The target, an MmyB-like transcription regulator ligand binding domain-containing protein: MTSPDNEFLRSDRAGLEPSSAGLSVHPALRQLLDAFPRAAAFVLGPALDVLAANRIADALLAPFGDERSLPRILFTHPAARAVFVEWPFVVSATVHALRLNADRFPSEPTIAAVVAELSAGSAEFRSLWADAPASGLGRPYKVFAHPRVGRVELTYQTFGVEDAPGQQLLVGTAESLASQDAIDQLAALARA

The starting design, a 63-residue minibinder: MKELRIVLDLERREIRVYEGDELRLRLYIDPESGYSYLEASGDDELNRRIRRIFAPFVKGERR

This is the structural model for those sequences.
Amino acid sequence: MTSPDNEFLRSDRAGLEPSSAGLSVHPALRQLLDAFPRAAAFVLGPALDVLAANRIADALLAPFGDERSLPRILFTHPAARAVFVEWPFVVSATVHALRLNADRFPSEPTIAAVVAELSAGSAEFRSLWADAPASGLGRPYKVFAHPRVGRVELTYQTFGVEDAPGQQLLVGTAESLASQDAIDQLAALARA
Amino acid sequence: MKELRIVLDLERREIRVYEGDELRLRLYIDPESGYSYLEASGDDELNRRIRRIFAPFVKGERR
């Protein structure tokens, strides 16, 4: 009588190695992403890389080519400052969340790898990382200036993925009628 | 409010959303039949947001 029905919590903690589980996305979660008809839905790993995305989210991220590491995009991709409207806030929030994940998953090699890479290549990253408090991601990826569809403002909710600690599901819907039109255009572009 | 957690239970064909130990939503994964929500009492903003996000999966909202 001491244990409630927490079998998923027990499985989640006992069965997963942070490094392996953080890189794979459960097939059912991939199917869920694709089932959102008018939302940008994606899964971030513990290093804040996009592990999976539905067609709308892929179209939203298309300005970055094949790059799907949000920290790497923000510090090194030439389009990042133009596409992320609130770039300084987005960068700061991303670095703080990466610090939190580094504290929570100290053996996760993908976090160590991206931190080492950006520390070597970016004085801005070194400066922000040195004093970064550990705090949750919040909702920094809200406003985009997309080269094909214009301004996109999202309202979204984040869900921690129970069976993959360090993974987060983000589901973003349009903030306004104008942003809904932009989302619908992104969906049309994804079919092309 | 704490971070929400999502559980995908393929054996039971369910999606469950928790806040801490509190079950906020249960959605049965059945594309051909109806399904039900299980939510905490009250009408707080978080519950409305979760319902809005998953509304497309509720039978009768495909139209």

The site combines a strand edge with a hydrophobic patch. The binder's first strand makes backbone hydrogen bonds to target Gly160 and Glu162, while binder Leu4, Ile6, Val17, Ile53 and Phe54 gather around target Phe159. The binder's helix also covers target Leu32, Ala35, Phe36 and Pro37 and reaches Gln157. All structures and effects on binding described here are computed predictions, not measurements.

Trial 1 makes the edit I6R, and predicted affinity decreases sharply. In the binder's first strand, Ile6 rests against target Phe159 and Val161. Arginine gives up Val161 and the backbone bond to Glu162, and its positive charge comes near target Arg139. The binder shifts, with its Leu8 taking up strand pairing as Leu4 lets go. A new hydrogen bond to target Gln157 apparently cannot pay for putting a charge at a hydrophobic position. The parent sequence, meaning the best design so far, stays unchanged.

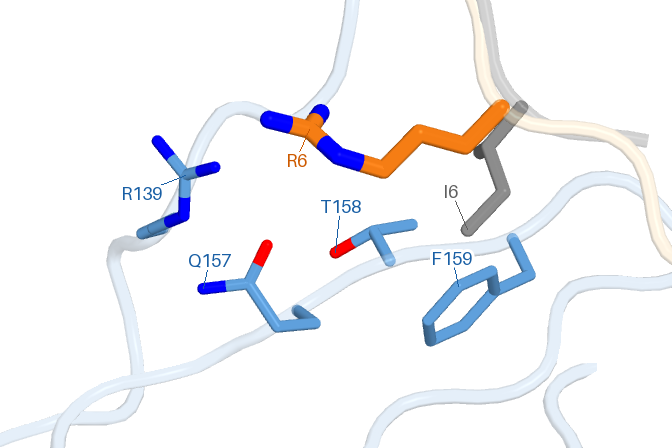
I6R near target Arg139, Gln157 and Phe159, with the old binder laid onto the new pose, the old side chain gray, the new one orange and target residues blue. Only one of the repeated predictions is pictured each time, with dashes for its possible hydrogen bonds; the discussion ignores those that don't recur across predictions.

In trial 2, I53F is predicted to weaken binding. From the binder's helix, Ile53 touches target Phe36, Gln157, Phe159 and Val171. Phenylalanine reaches Thr173 but leaves Phe36, and the binder moves, suggesting that the ring fits this space poorly. Ile53 stays.

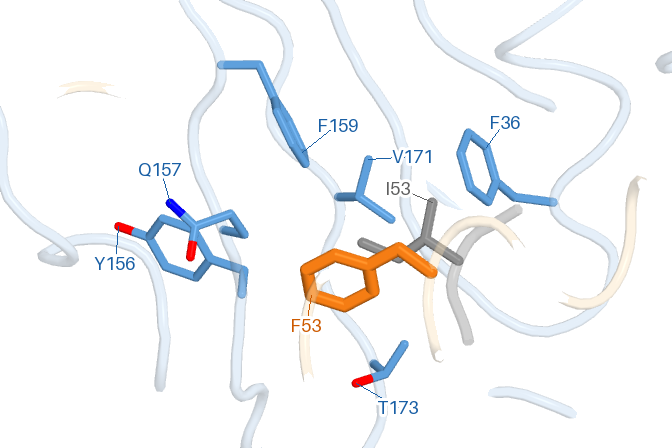
I53F among target Phe36, Phe159, Val171 and Thr173, with the old binder overlaid on the new pose.

Trial 3, L27Y, is expected to enhance affinity. Neither residue at this position in the binder's third strand holds a consistent contact with the target here. The pose changes, but direct contacts do not explain the gain. L27Y enters the parent sequence.

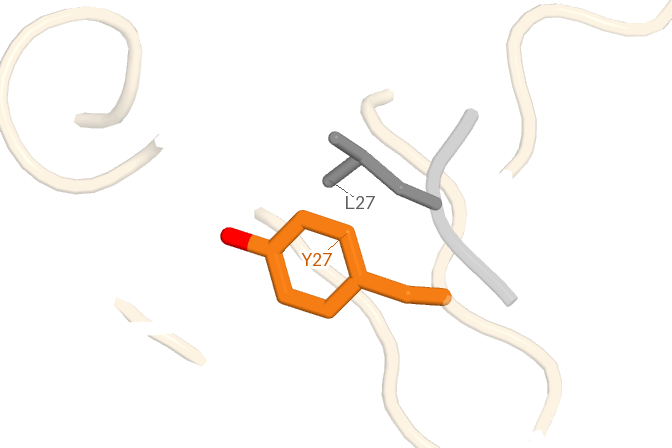
L27Y, with the old binder overlaid on the new pose and no target residue near enough to draw.

R49W, in trial 4, brings a large predicted loss. Arg49 of the binder's helix lies against target Thr155 and hydrogen-bonds to Gln157, despite the like charge of target Arg139 nearby. Tryptophan loses the Thr155 contact and the hydrogen bond, settling against Gln157, Phe159 and Val171, while binder Ile53 comes off Phe159. The bulky ring may be displacing a useful neighbor, and the edit is dropped.

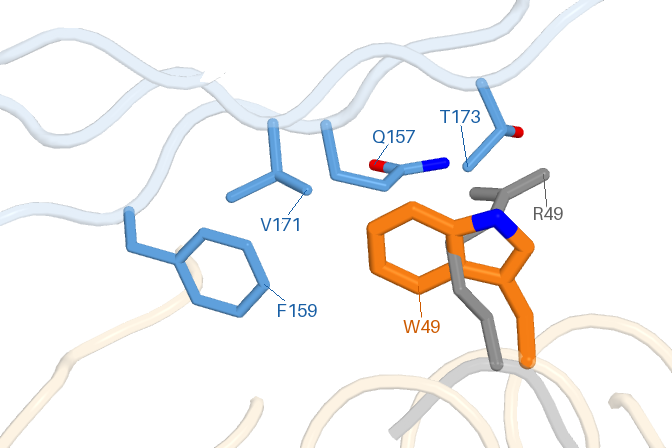
R49W beside target Gln157, Phe159 and Val171, with the old binder overlaid on the new pose.

With R52Y in trial 5, predicted affinity is essentially unchanged. Arg52, also in the binder's helix, has no regular partner on the target. Tyrosine touches target Thr173, and binder Phe54 picks up target Phe36. Extra contacts need not add up to a better design, and the parent sequence keeps arginine.

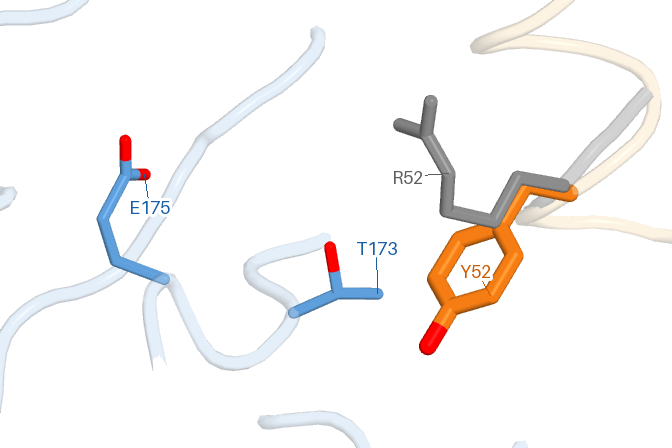
R52Y near target Thr173 and Glu175.

Trial 6 tests R49G, which is predicted to impair binding severely. Having no side chain, glycine forfeits the contacts with target Thr155 and Gln157, and it may also loosen the binder's helix. Since both tryptophan and glycine fare badly, arginine's long, polar side chain seems worth more than any relief from repulsion by target Arg139. Arg49 remains.

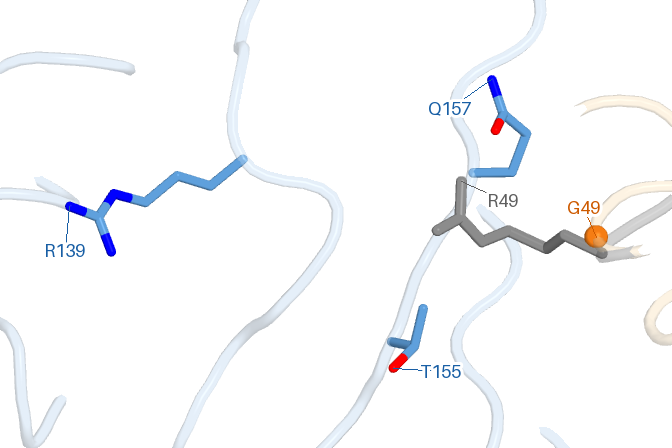
R49G with target Arg139, Thr155 and Gln157.

P56L, the edit in trial 7, is expected to reduce affinity. Both residues touch target Pro37 from late in the binder's helix, but with leucine, binder Arg49 loses target Thr155. Proline restricts the backbone, so it may help set the helix's shape against the target. It is retained.

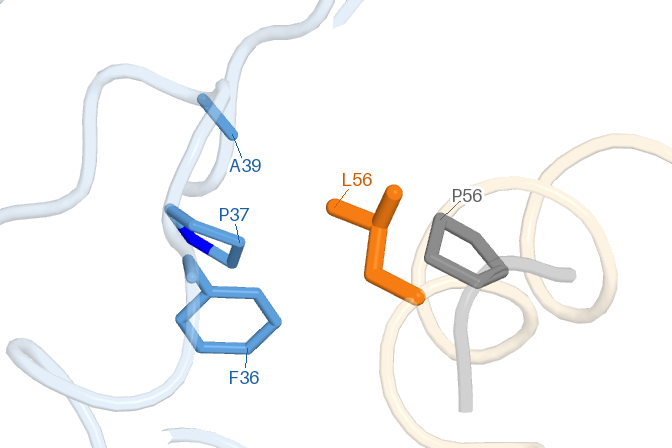
P56L beside target Phe36, Pro37 and Ala39.

Trial 8, E11N, leaves predicted binding about the same. Glu11 sits in a binder loop without a lasting target contact, whereas asparagine hydrogen-bonds to target Asp163 in a shifted pose. A neutral amide is a more natural neighbor for aspartate than another acid is, yet no clear benefit follows, and the edit is not kept.

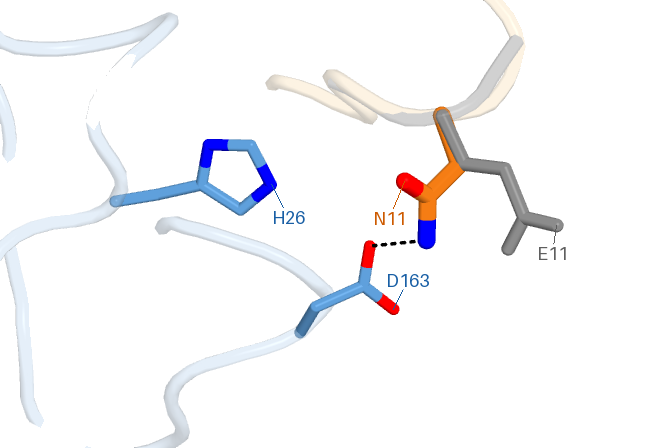
E11N near target His26 and Asp163.

In trial 9 the edit is F57L, and predicted affinity increases. Phe57 of the binder's helix covers target Leu32, Ala35 and Phe36, and leucine keeps only the latter two. Elsewhere, binder Arg13 gains hydrogen bonds to the backbone of target Asp5 and Phe8, and binder Ile15 meets target Leu9. The smaller hydrophobic side chain may let the binder settle against the target's N-terminal loop. F57L joins L27Y in the parent sequence.

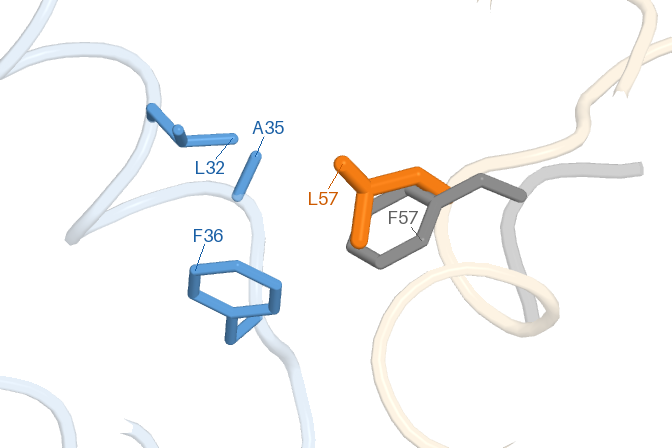
F57L against target Leu32, Ala35 and Phe36.

Trial 10, I53M, gives a predicted loss. Methionine keeps target Phe159 and Val171 and adds Tyr156 and Gln157, but it abandons Phe36, as phenylalanine did. Binder Arg13 also loses its bonds to the N-terminal loop. The two substitutions suggest that a compact, branched side chain best bridges target Phe36 and Phe159, and Ile53 stays.

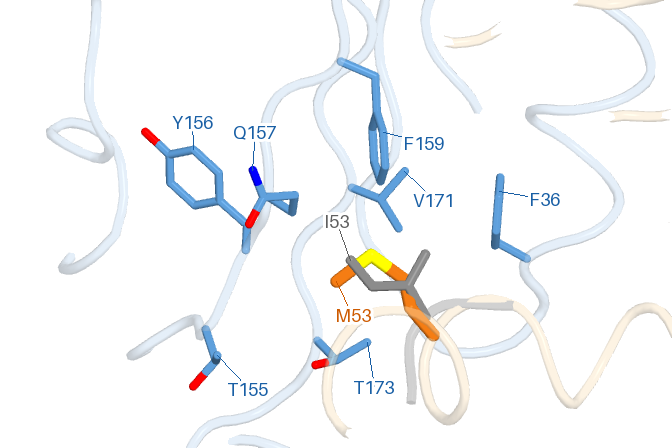
I53M among target Phe36, Tyr156, Gln157, Phe159 and Val171.

F54L, in trial 11, is predicted to weaken binding greatly. From the binder's helix, Phe54 touches both target Phe36 and Phe159, while leucine reaches only Phe36. Binder Leu57 gains target Leu32, but binder Arg13 and Ile29 lose contacts with the N-terminal loop. The exchange that helped at position 57 is costly here, probably because it takes a broad ring to span the two target aromatics. Phe54 is kept.

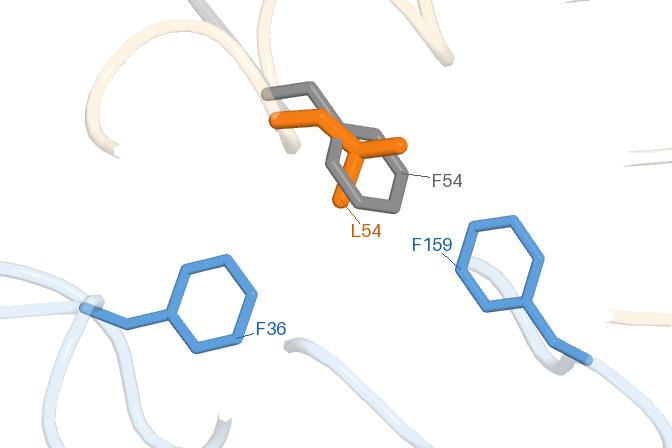
F54L with target Phe36 and Phe159.

Trial 12 introduces I6V, with no appreciable change in predicted affinity. Valine preserves the packing against target Phe159 and Val161 and the backbone bonds to Gly160 and Glu162. Unlike arginine, it is hydrophobic and β-branched like isoleucine, which suits a strand and likely explains the tolerance. The parent sequence keeps Ile6.

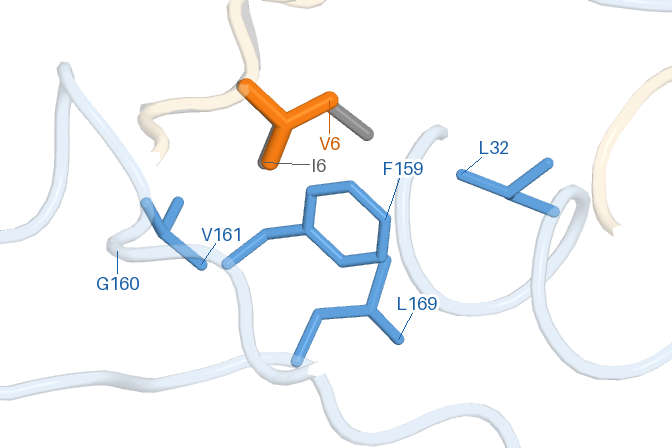
I6V alongside target Phe159, Gly160 and Val161.

For I53V in trial 13, the prediction is neutral. Valine holds target Phe36, Phe159 and Val171 and adds Gln157. Binder Arg49 and Ile50 lose some packing, while binder Lys59 gains a salt bridge to target Asp5. Keeping Phe36 sets valine apart from phenylalanine and methionine, supporting the case for a compact side chain. With no clear gain, the edit is left out.

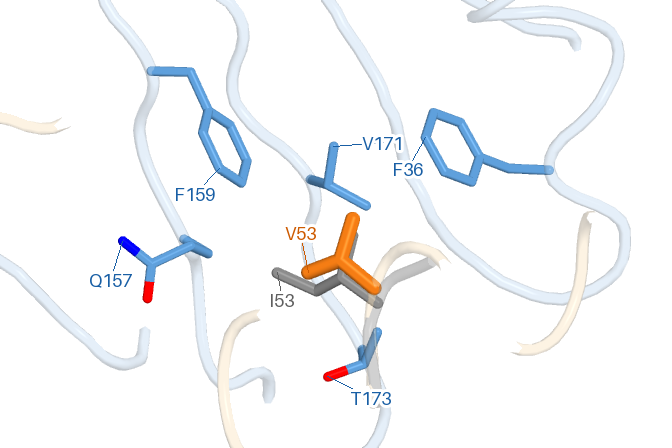
I53V among target Phe36, Gln157, Phe159 and Val171.

Trial 14, G60D, makes little difference to predicted binding. In this loop near the binder's C-terminus, neither glycine nor aspartate engages the target consistently, so the new charge presumably faces solvent. Gly60 remains.

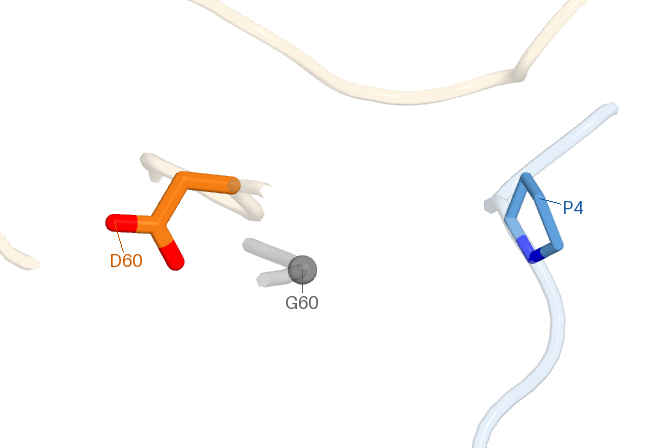
G60D near target Pro4.

With L10P in trial 15, predicted affinity holds about level. Leu10, in a binder loop, touches target Leu9, Ser11 and Ala28, and proline retains only Ser11. The salt bridge from binder Glu3 to target Arg104 also disappears, as does the packing of binder Arg49 against target Thr155 and Gln157. The contacts do not explain why this costs so little. The parent sequence is unchanged.

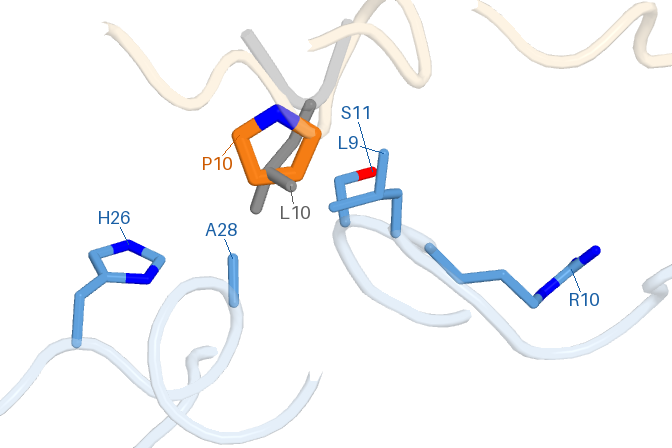
L10P near target Leu9, Ser11 and Ala28.

Trial 16, L10E, is expected neither to enhance nor to reduce affinity. Glutamate keeps leucine's contacts and adds hydrogen bonds to target His26 and, through its backbone, Ser11. Such bonds compete with water, which may offset their value. As proline is also tolerated, this loop position appears permissive. The edit is not carried forward.

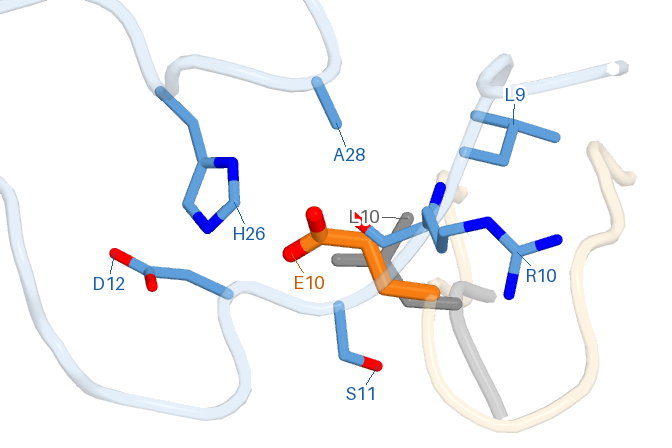
L10E with target Leu9, Ser11, His26 and Ala28.

The best design in the series is L27Y/F57L: MKELRIVLDLERREIRVYEGDELRLRYYIDPESGYSYLEASGDDELNRRIRRIFAPLVKGERR

Its predicted binding is far stronger than that of the starting design, and its interface is modelled with confidence. The strand pairing and the cluster around target Phe159 persist, and the binder also engages the target's N-terminal loop. In this model binder Tyr27 does lie against target Phe8 and Leu9, as does binder Ile29, while binder Arg13 and Ser36 supply hydrogen bonds to the loop.

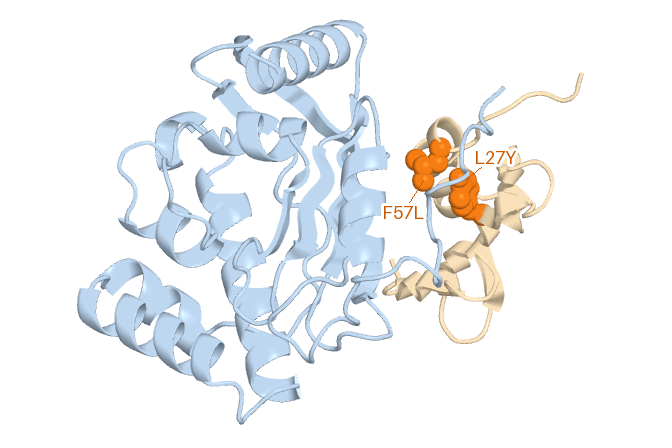
The whole complex, with the target pale blue, the binder pale orange and the L27Y/F57L side chains as orange spheres.

Against this target, the predictions favor a binder strand paired with target Gly160 and Glu162, together with hydrophobic side chains fitted around target Phe159 and Phe36. On the binder, that means isoleucine or valine at positions 6 and 53, phenylalanine at 54, and leucine in preference to phenylalanine at 57. They also favor keeping Arg49 beside target Gln157, proline at 56 and tyrosine at 27, with the binder lying against the target's N-terminal loop. Binder positions 10, 11, 52 and 60 tolerate the edits tried but offer no clear predicted gain. The changes the predictions disfavor are arginine at 6, a longer or bulkier residue at 53, loss of the ring at 54, leucine at 56, and tryptophan or glycine at 49.